The nanobody in this example covered a mixed surface of the penicillinase repressor from Lachnospiraceae: helices bearing small polar and aliphatic side chains, neighboring strands bearing aromatic rings, and several positively charged arginines.

Target sequence: MKELHELTKSELEIMKILWQADHDLLLSEILPLIEQKFNKSWKRQTVSTFLSHLIEKGVATSYRKGRYFYYRAIVTEDSYKLNEINNTVNFWCNGSVKNLISALCDQEKLSISQTEKIERILDELDN

Starting nanobody, numbered sequentially along the chain: QVQLQESGGGLVQAGGSLRLSCAASGTDLKYDDMGWYRQAPGKQREWVAGIGLGGPTSYADFVKGRFTISRDNAKNTVFLQMNSLKPEDTAVYYCNRDLDDDDDDPIPWGKGTQVTVSS

Predicted structure:
């Protein structure tokens, strides 16, 4: 079943920060990481607005630890990627992974050997 | 211009209840971590309660289950329900952001609302 809200580019940038962190983050920690990784000089309220949207969409959460609020992702990056791939396949390829692979092979610069390997894989999927 | 207006204070006997309100203009409170603070005469302002993005709440130890912070995003208002009030709760109560560092765009403190608890 379709499961995750689509995220904007800016929302994904914040999720990348949350997914890559080795601990749950304070808002004050997210701000400089956004600047370092994505060259964005966002104000605090800009980031808190995006965090609010991410929480509403069910991909992040906040909690209190001691005096401060911390933020973390509640879906894994891998599960989000798979959901996005599945949505793309469903929308553009009528749910067929084989159709996706065939379309990419038609647009590519594969060697004869690579083409033959891909054709064998596609034939196995029809099995 | 962002402004905060606290209300709902008053004189109440020990054991009584009050509900404080914090209305905002010029900003949308649902995008902020918000807190209640209090300041008694001659003392430093101290944190009382906080409510974060997505609804988690936290309370200072002295609250001991007597207060409840809440938020109504449609009214752009944060509340503090205060029950079982004690004379030591007497203070001016303020709302503001519940921040982990210096704010790069601070909200001016409001005038506060006086809570007075008689024994």
């Amino acid at each position: 079943m379709k499961e995750l809200h689509e995220l904007t580019k800016s929302e994904l940038e914040i999720m990348k920060i949350l997914w890559q962190a080795d601990h749950d983050l304070l808002l004050s920690e997210i701000l400089p990481l956004i600047e370092q990784k994505f060259n964005k000089s966002w104000k605090r309220q800009t980031v808190s607005t995006f965090l609010s949207h991410l929480i509403e969409k069910g991909v992040a959460t906040s909690y209190r630890k001691g005096r401060y609020f911390y933020y973390r992702a509640i879906v894994t990056e891998d599960s989000y990627k798979l959901n996005e791939i599945n949505n793309t396949v469903n929308f553009w390829c009528n749910g067929s992974v084989k159709n996706l692979i065939s379309a990419l092979c038609d647009q590519e610069k594969l060697s004869i050997s690579q083409t033959e390997k891909i054709e064998r894989i596609l034939d196995e999927l029809d099995n | 211009q962002v402004q905060l207006q606290e209300s709902g204070g008053g004189l109440v006997q020990a054991g009584g209840s009050l509900r404080l309100s914090c209305a905002a203009s010029g900003t949308d409170l649902k995008y902020d971590d918000m807190g209640w603070y209090r300041q008694a005469p001659g003392k430093q302002r101290e944190w009382v309660a906080g409510i974060g993005l997505g609804g988690p709440t936290s309370y200072a130890d002295f609250v001991k289950g007597r207060f409840t912070i809440s938020r109504d995003n449609a009214k752009n208002t944060v509340f503090l329900q205060m029950n079982s009030l004690k004379p030591e709760d007497t203070a001016v109560y303020y709302c503001n952001r519940d921040l982990d560092d210096d704010d790069d765009d601070p909200i001016p403190w409001g005038k506060g609302t006086q809570v007075t608890v008689s024994s």

All structures, and all judgments of whether a swap helped or hurt binding, were computed rather than measured.

For P56E+D32Y+D102W, the prediction was a large setback from the starting design. Originally, binder Asp32 formed a salt bridge with target Arg44, binder Pro56 rested against target Ser62, Tyr63 and Phe69, and binder Asp102 had no stable partner. The variant could not be placed reliably, so no single swap could be blamed.

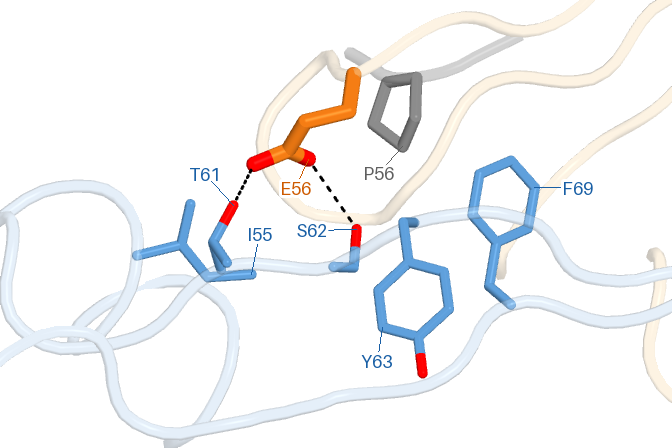
P56E is shown near target Ser62, Tyr63 and Phe69, with the old side chain gray, the new one orange and target residues blue. Only one of the repeated predictions is pictured each time, with dashes for its possible hydrogen bonds; the text follows the consensus of the predictions, so the two can differ.

When S58T was applied, binding was expected to remain about the same. In CDR2, threonine kept serine's contact with target Arg64 and also reached target Phe69. Its extra methyl group was apparently tolerated without benefit, and the starting design remained the current lead.

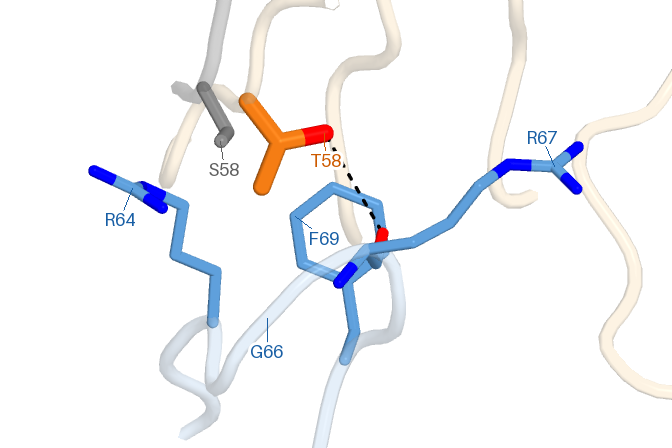
S58T is shown beside target Arg64 and Phe69.

Due to L53V, the modelled interaction was undermined. Leu53, in CDR2, had nestled among target Ser48, Leu51, Ser52 and Tyr71. Valine kept the backbone hydrogen bond to target Ser62 but packed only against Ser52, suggesting that it was too short to fill the site.

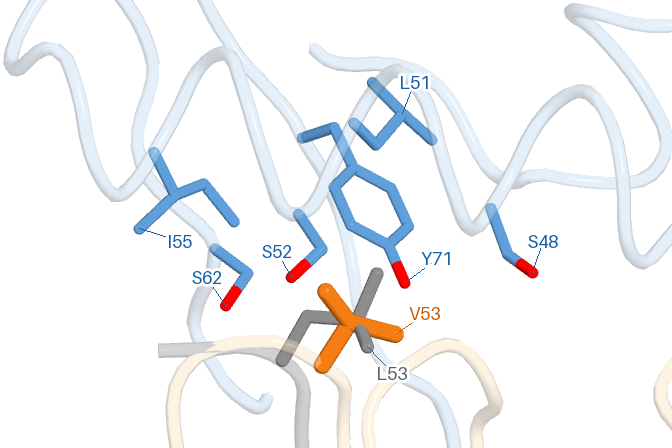
L53V is shown among target Ser48, Leu51, Ser52 and Tyr71.

Versus the current lead, D32Y+D33P+D102W was predicted to bind better. In CDR1, Tyr32 exchanged the salt bridge to target Arg44 for packing against target Gln45 and Ser48, while Pro33 stayed on target Phe69 but gave up a hydrogen bond to target Tyr71. In CDR3, Trp102 lay against Arg44 and hydrogen-bonded to it through the binder's backbone. The added aromatic surface may have outweighed the lost polar contacts, though no swap was tested alone. All three were carried forward.

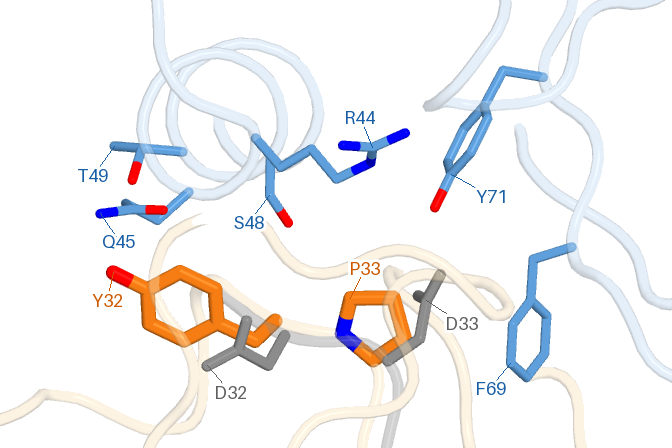
D32Y+D33P is shown with target Arg44, Gln45, Ser48, Phe69 and Tyr71.

Carrying P56K, the binder formed a far weaker predicted interaction than the current lead. Lysine abandoned proline's contacts with target Ser62, Tyr63 and Phe69 for target Ile55, and binder Leu53 lost its backbone bond to Ser62. A long, positive side chain probably fitted poorly against this strand on an arginine-rich face.

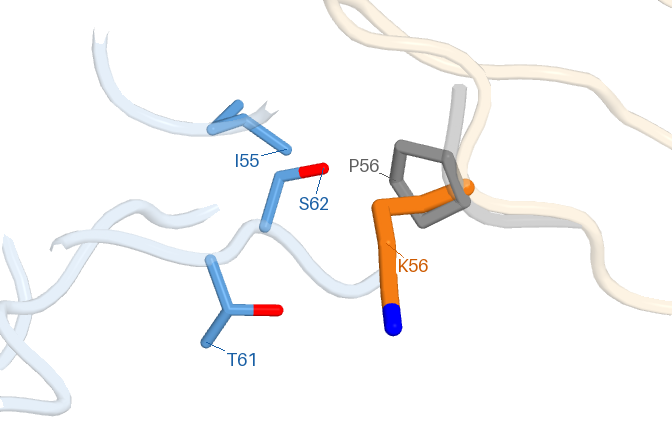
P56K is shown near target Ile55, Thr61 and Ser62, with the old binder laid onto the new pose.

In the K30R+S58R+D104E variant, the binder's computed hold was far weaker. Binder Lys30 and Asp104 had only grazed the target, whereas binder Ser58 had sat against target Arg64. Placing another arginine there may have caused repulsion or crowding, but no dependable structure emerged to confirm it.

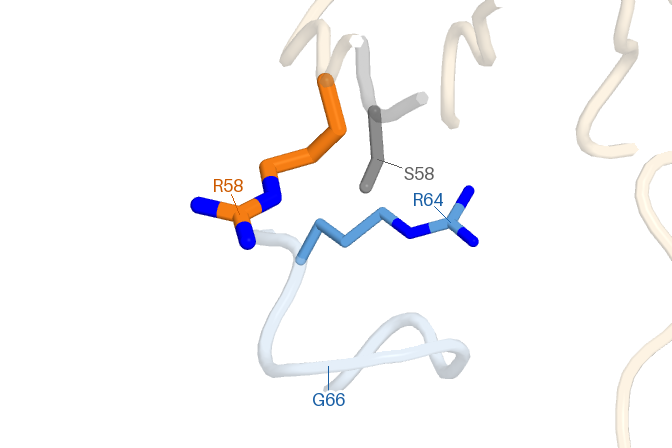
S58R is shown beside target Arg64 and Gly66.

For L53N, the computed result was a large setback. Leucine had packed against target Leu51, Ser52, Ile55 and Tyr71. Asparagine retained only the Tyr71 packing, while forming hydrogen bonds to target Ser48, Ser52 and Tyr71. Burying an amide costs it its bonds to water, so the new bonds probably could not repay the lost hydrophobic contact.

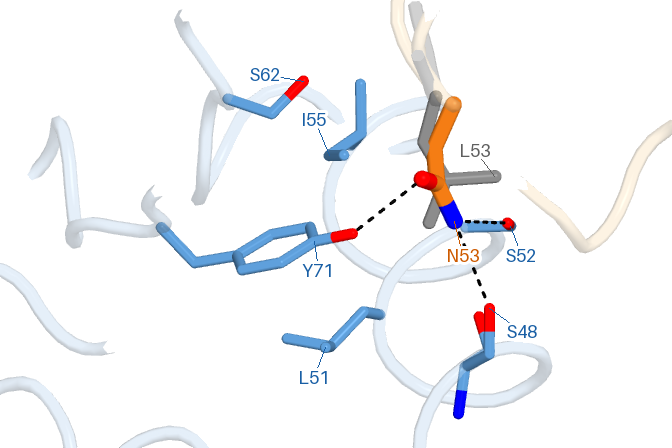
L53N is shown among target Ser48, Leu51, Ser52, Ile55 and Tyr71.

When Y31K+Y32F+L99P was applied, binding was expected to weaken. Binder Lys31 lost the tyrosine's contact with target His53, binder Phe32 no longer reached target Ser48, and binder Pro99 lost leucine's packing against target Arg44. Nearby CDR3 hydrogen bonds also vanished, perhaps because proline constrained the loop.

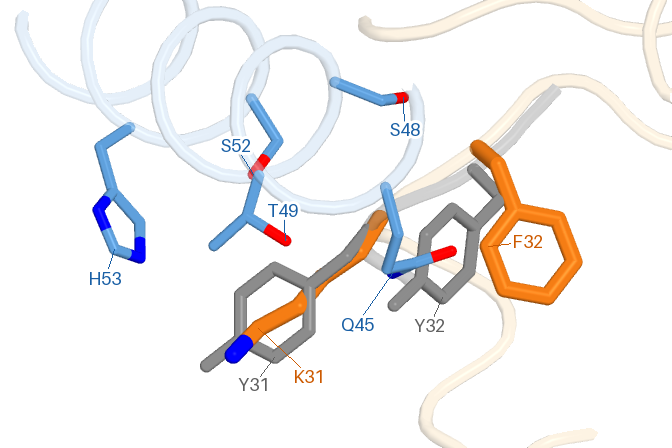
Y31K+Y32F is shown with target Gln45, Ser48, Thr49 and His53.

Due to G52E+D98E+D103Q, the predicted interaction was severely undermined. Binder Asp98 had formed salt bridges with target Arg64 and Arg67, while binder Gly52 and Asp103 made only glancing contact. Lengthening the acid or crowding the glycine's site might have been responsible, but the modelled complex was too uncertain to tell.

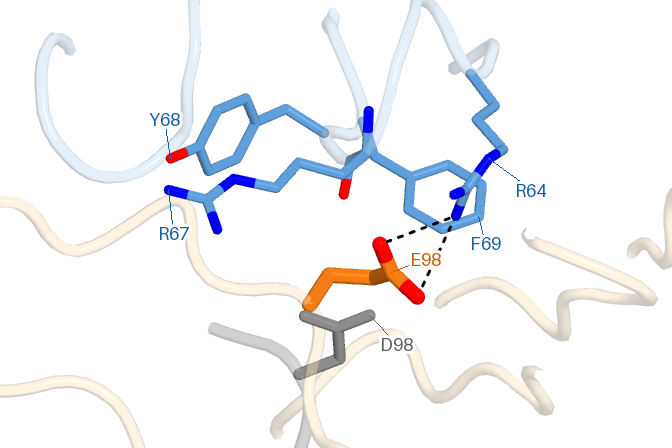
D98E is shown near target Arg64, Arg67 and Phe69.

Versus the current lead, Y31S+G54L+D101E was predicted to bind far worse. Binder Tyr31 had covered target Thr49 and His53, binder Gly54 had brushed target Ile55, and binder Asp101 had hydrogen-bonded to target Tyr68. The variant found no convincing placement, leaving the cause unresolved.

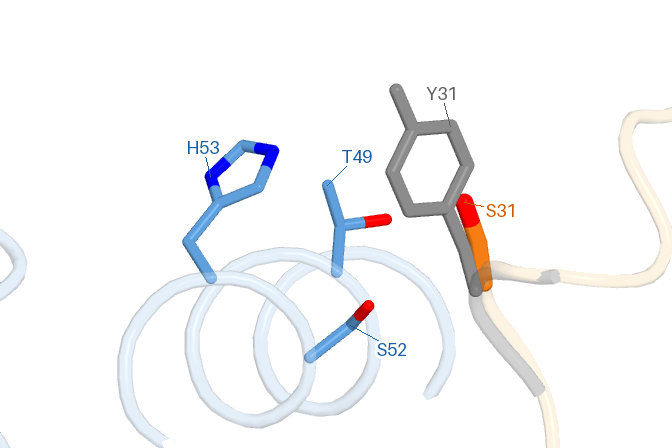
Y31S is shown near target Thr49, Ser52 and His53, with the variant laid onto the earlier design's pose.

Carrying P56E+L99G+D100E, the binder formed a stronger predicted interaction than the current lead. Binder Glu56 added a hydrogen bond to target Ser62 and kept contact with target Phe69. Binder Gly99 surrendered leucine's packing against target Arg44, but the neighboring Glu100 formed a salt bridge to that arginine. It also kept aspartate's partners, target Ser28 and Tyr68, and extended to target Leu26 and Leu27, possibly helped by glycine's flexibility. This variant became the current lead. P56E had earlier been part of a large setback, a reminder that a group's result need not apply to each member.

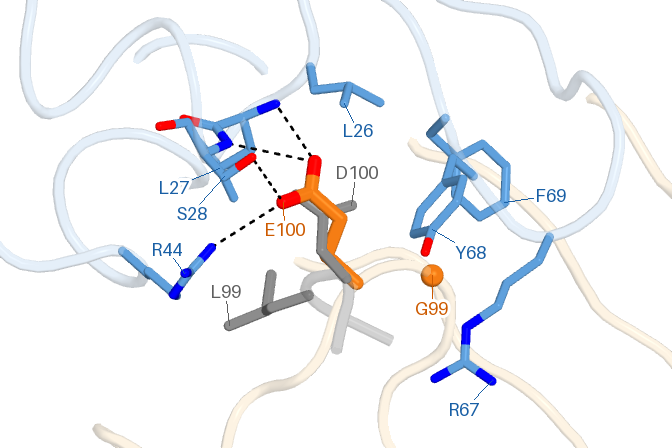
L99G+D100E is shown with target Leu26, Leu27, Ser28, Arg44 and Tyr68.

In the Y31L+E56G+G99A variant, the binder's modelled hold was far weaker. Binder Leu31 kept the backbone bond to target Ser48 but missed target His53, and binder Gly56 lost glutamate's contacts with target Ser62 and Phe69. Binder Ala99, like glycine, scarcely met the target, so the clearest direct losses lay at the other two positions.

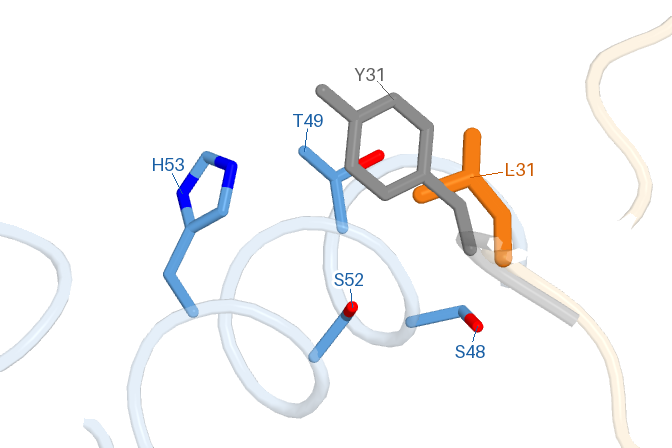
Y31L is shown beside target Ser48, Thr49 and His53.

For Y31L+L53P+E100M, the prediction was a setback. Binder Leu31 again missed target His53, and binder Pro53 largely withdrew from leucine's hydrophobic site. Binder Met100 lay against target Arg67 and Tyr68 and gained a backbone bond to the former, but lacked glutamate's polar links to target Leu27, Ser28 and Arg44. Any of these losses could have contributed.

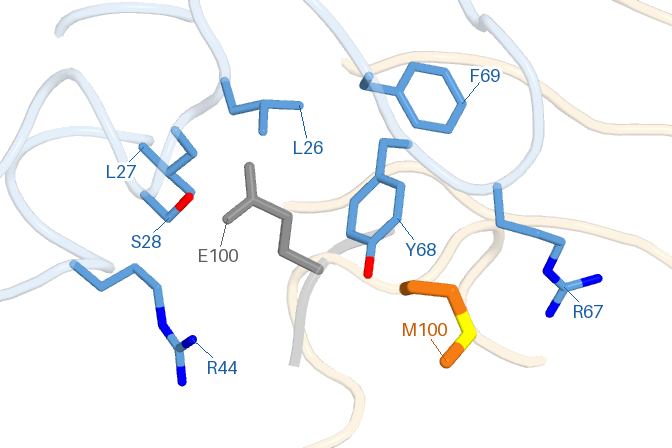
E100M is shown with target Ser28, Arg44, Arg67 and Tyr68.

When D104Q was applied, binding was expected to strengthen. Binder Asp104 had by then formed a salt bridge with target Arg44, whereas glutamine had no lasting partner, so the benefit was probably indirect. Binder Asp101 gained a backbone bond to Arg44, binder Glu100 paired backbones with target Arg67, and binder Trp102 reached target Gln45. Removing a charge may have let this very acidic loop settle differently. The swap was kept.

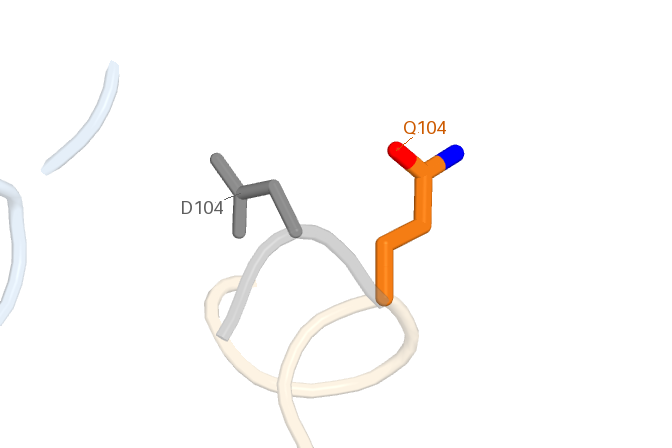
D104Q is shown with the old binder laid onto the new pose and no target residue close enough to draw.

Due to G54N+R97K+D98Y, the computed interaction was greatly undermined. Binder Asn54 gained packing against target Ile55, and binder Lys97 lost only a faint contact with target Gln45. Binder Tyr98 still met target Arg64 and Phe69, but replaced the salt bridge to Arg64 with a hydrogen bond and packing. Losing that charge pair was a plausible cause, though not an isolated one.

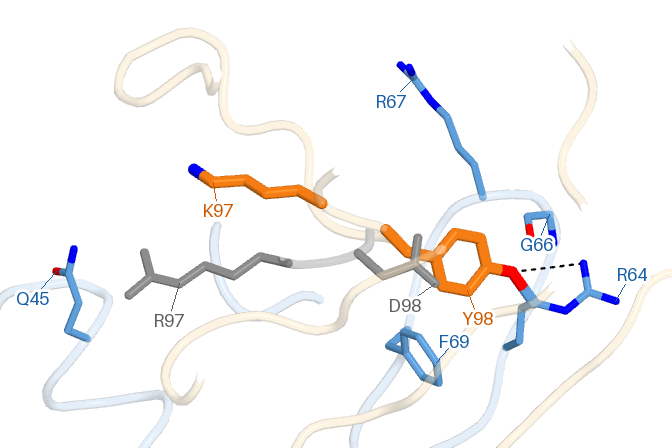
R97K+D98Y is shown near target Gln45, Arg64 and Phe69.

Versus the current lead, D101P was predicted to bind far worse. Binder Asp101 had held target Arg44 through both a salt bridge and a backbone hydrogen bond. Proline made neither and lay against target Leu26 and Tyr68 instead. Contacts in CDR1 also shifted, suggesting that the rigid, uncharged residue disturbed the binder's overall seating.

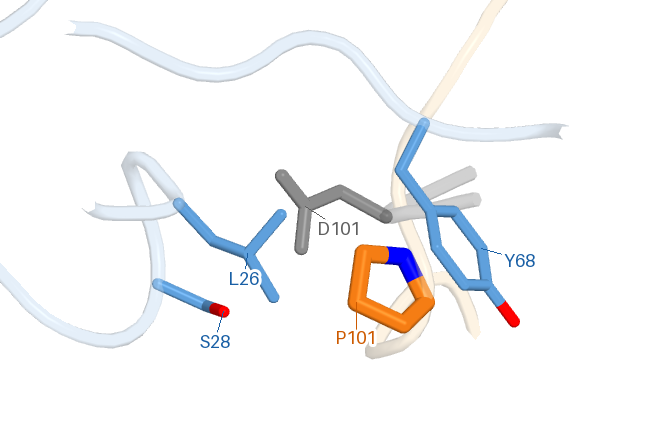
D101P is shown near target Leu26, Ser28 and Tyr68, with the old binder laid onto the new pose.

The best design overall carried D32Y+D33P+P56E+L99G+D100E+D102W+D104Q. Its interface was modelled with confidence, and it was predicted to bind far better than the start.

Final sequence: QVQLQESGGGLVQAGGSLRLSCAASGTDLKYYPMGWYRQAPGKQREWVAGIGLGGETSYADFVKGRFTISRDNAKNTVFLQMNSLKPEDTAVYYCNRDGEDWDQDPIPWGKGTQVTVSS

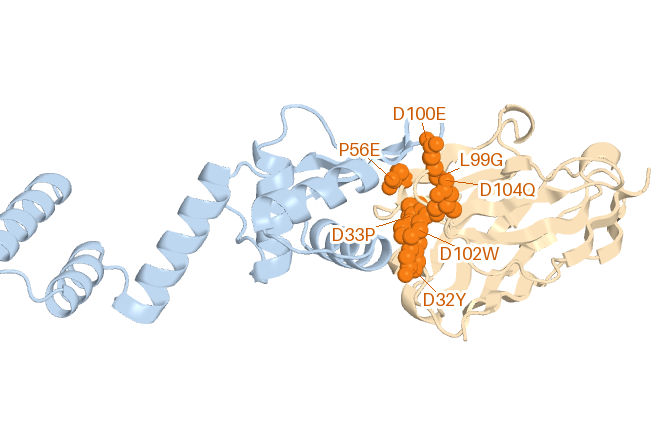
The final complex is shown with the target pale blue, the binder pale orange and side chains that differ from the start as orange spheres.

Against this target, the predictions favored hydrophobic packing combined with well-placed acids. The clearest preferences, from single swaps, were leucine at binder position 53, against target Leu51, Ile55 and Tyr71, and aspartate over proline at binder position 101, facing target Arg44. Grouped swaps pointed less firmly to aromatic rings at binder positions 31, 32 and 102, along the target helix from Arg44 to His53, and to binder Pro33 against target Phe69. They likewise supported binder Glu56 beside target Ser62, binder Asp98 opposite target Arg64, and binder Gly99 and Glu100 near target Arg67. The predictions disfavored a shorter or polar side chain at binder position 53, lysine at 56 and proline at 101. Nor did they reward every acid: neutral glutamine was preferred at binder position 104, even at the cost of a salt bridge.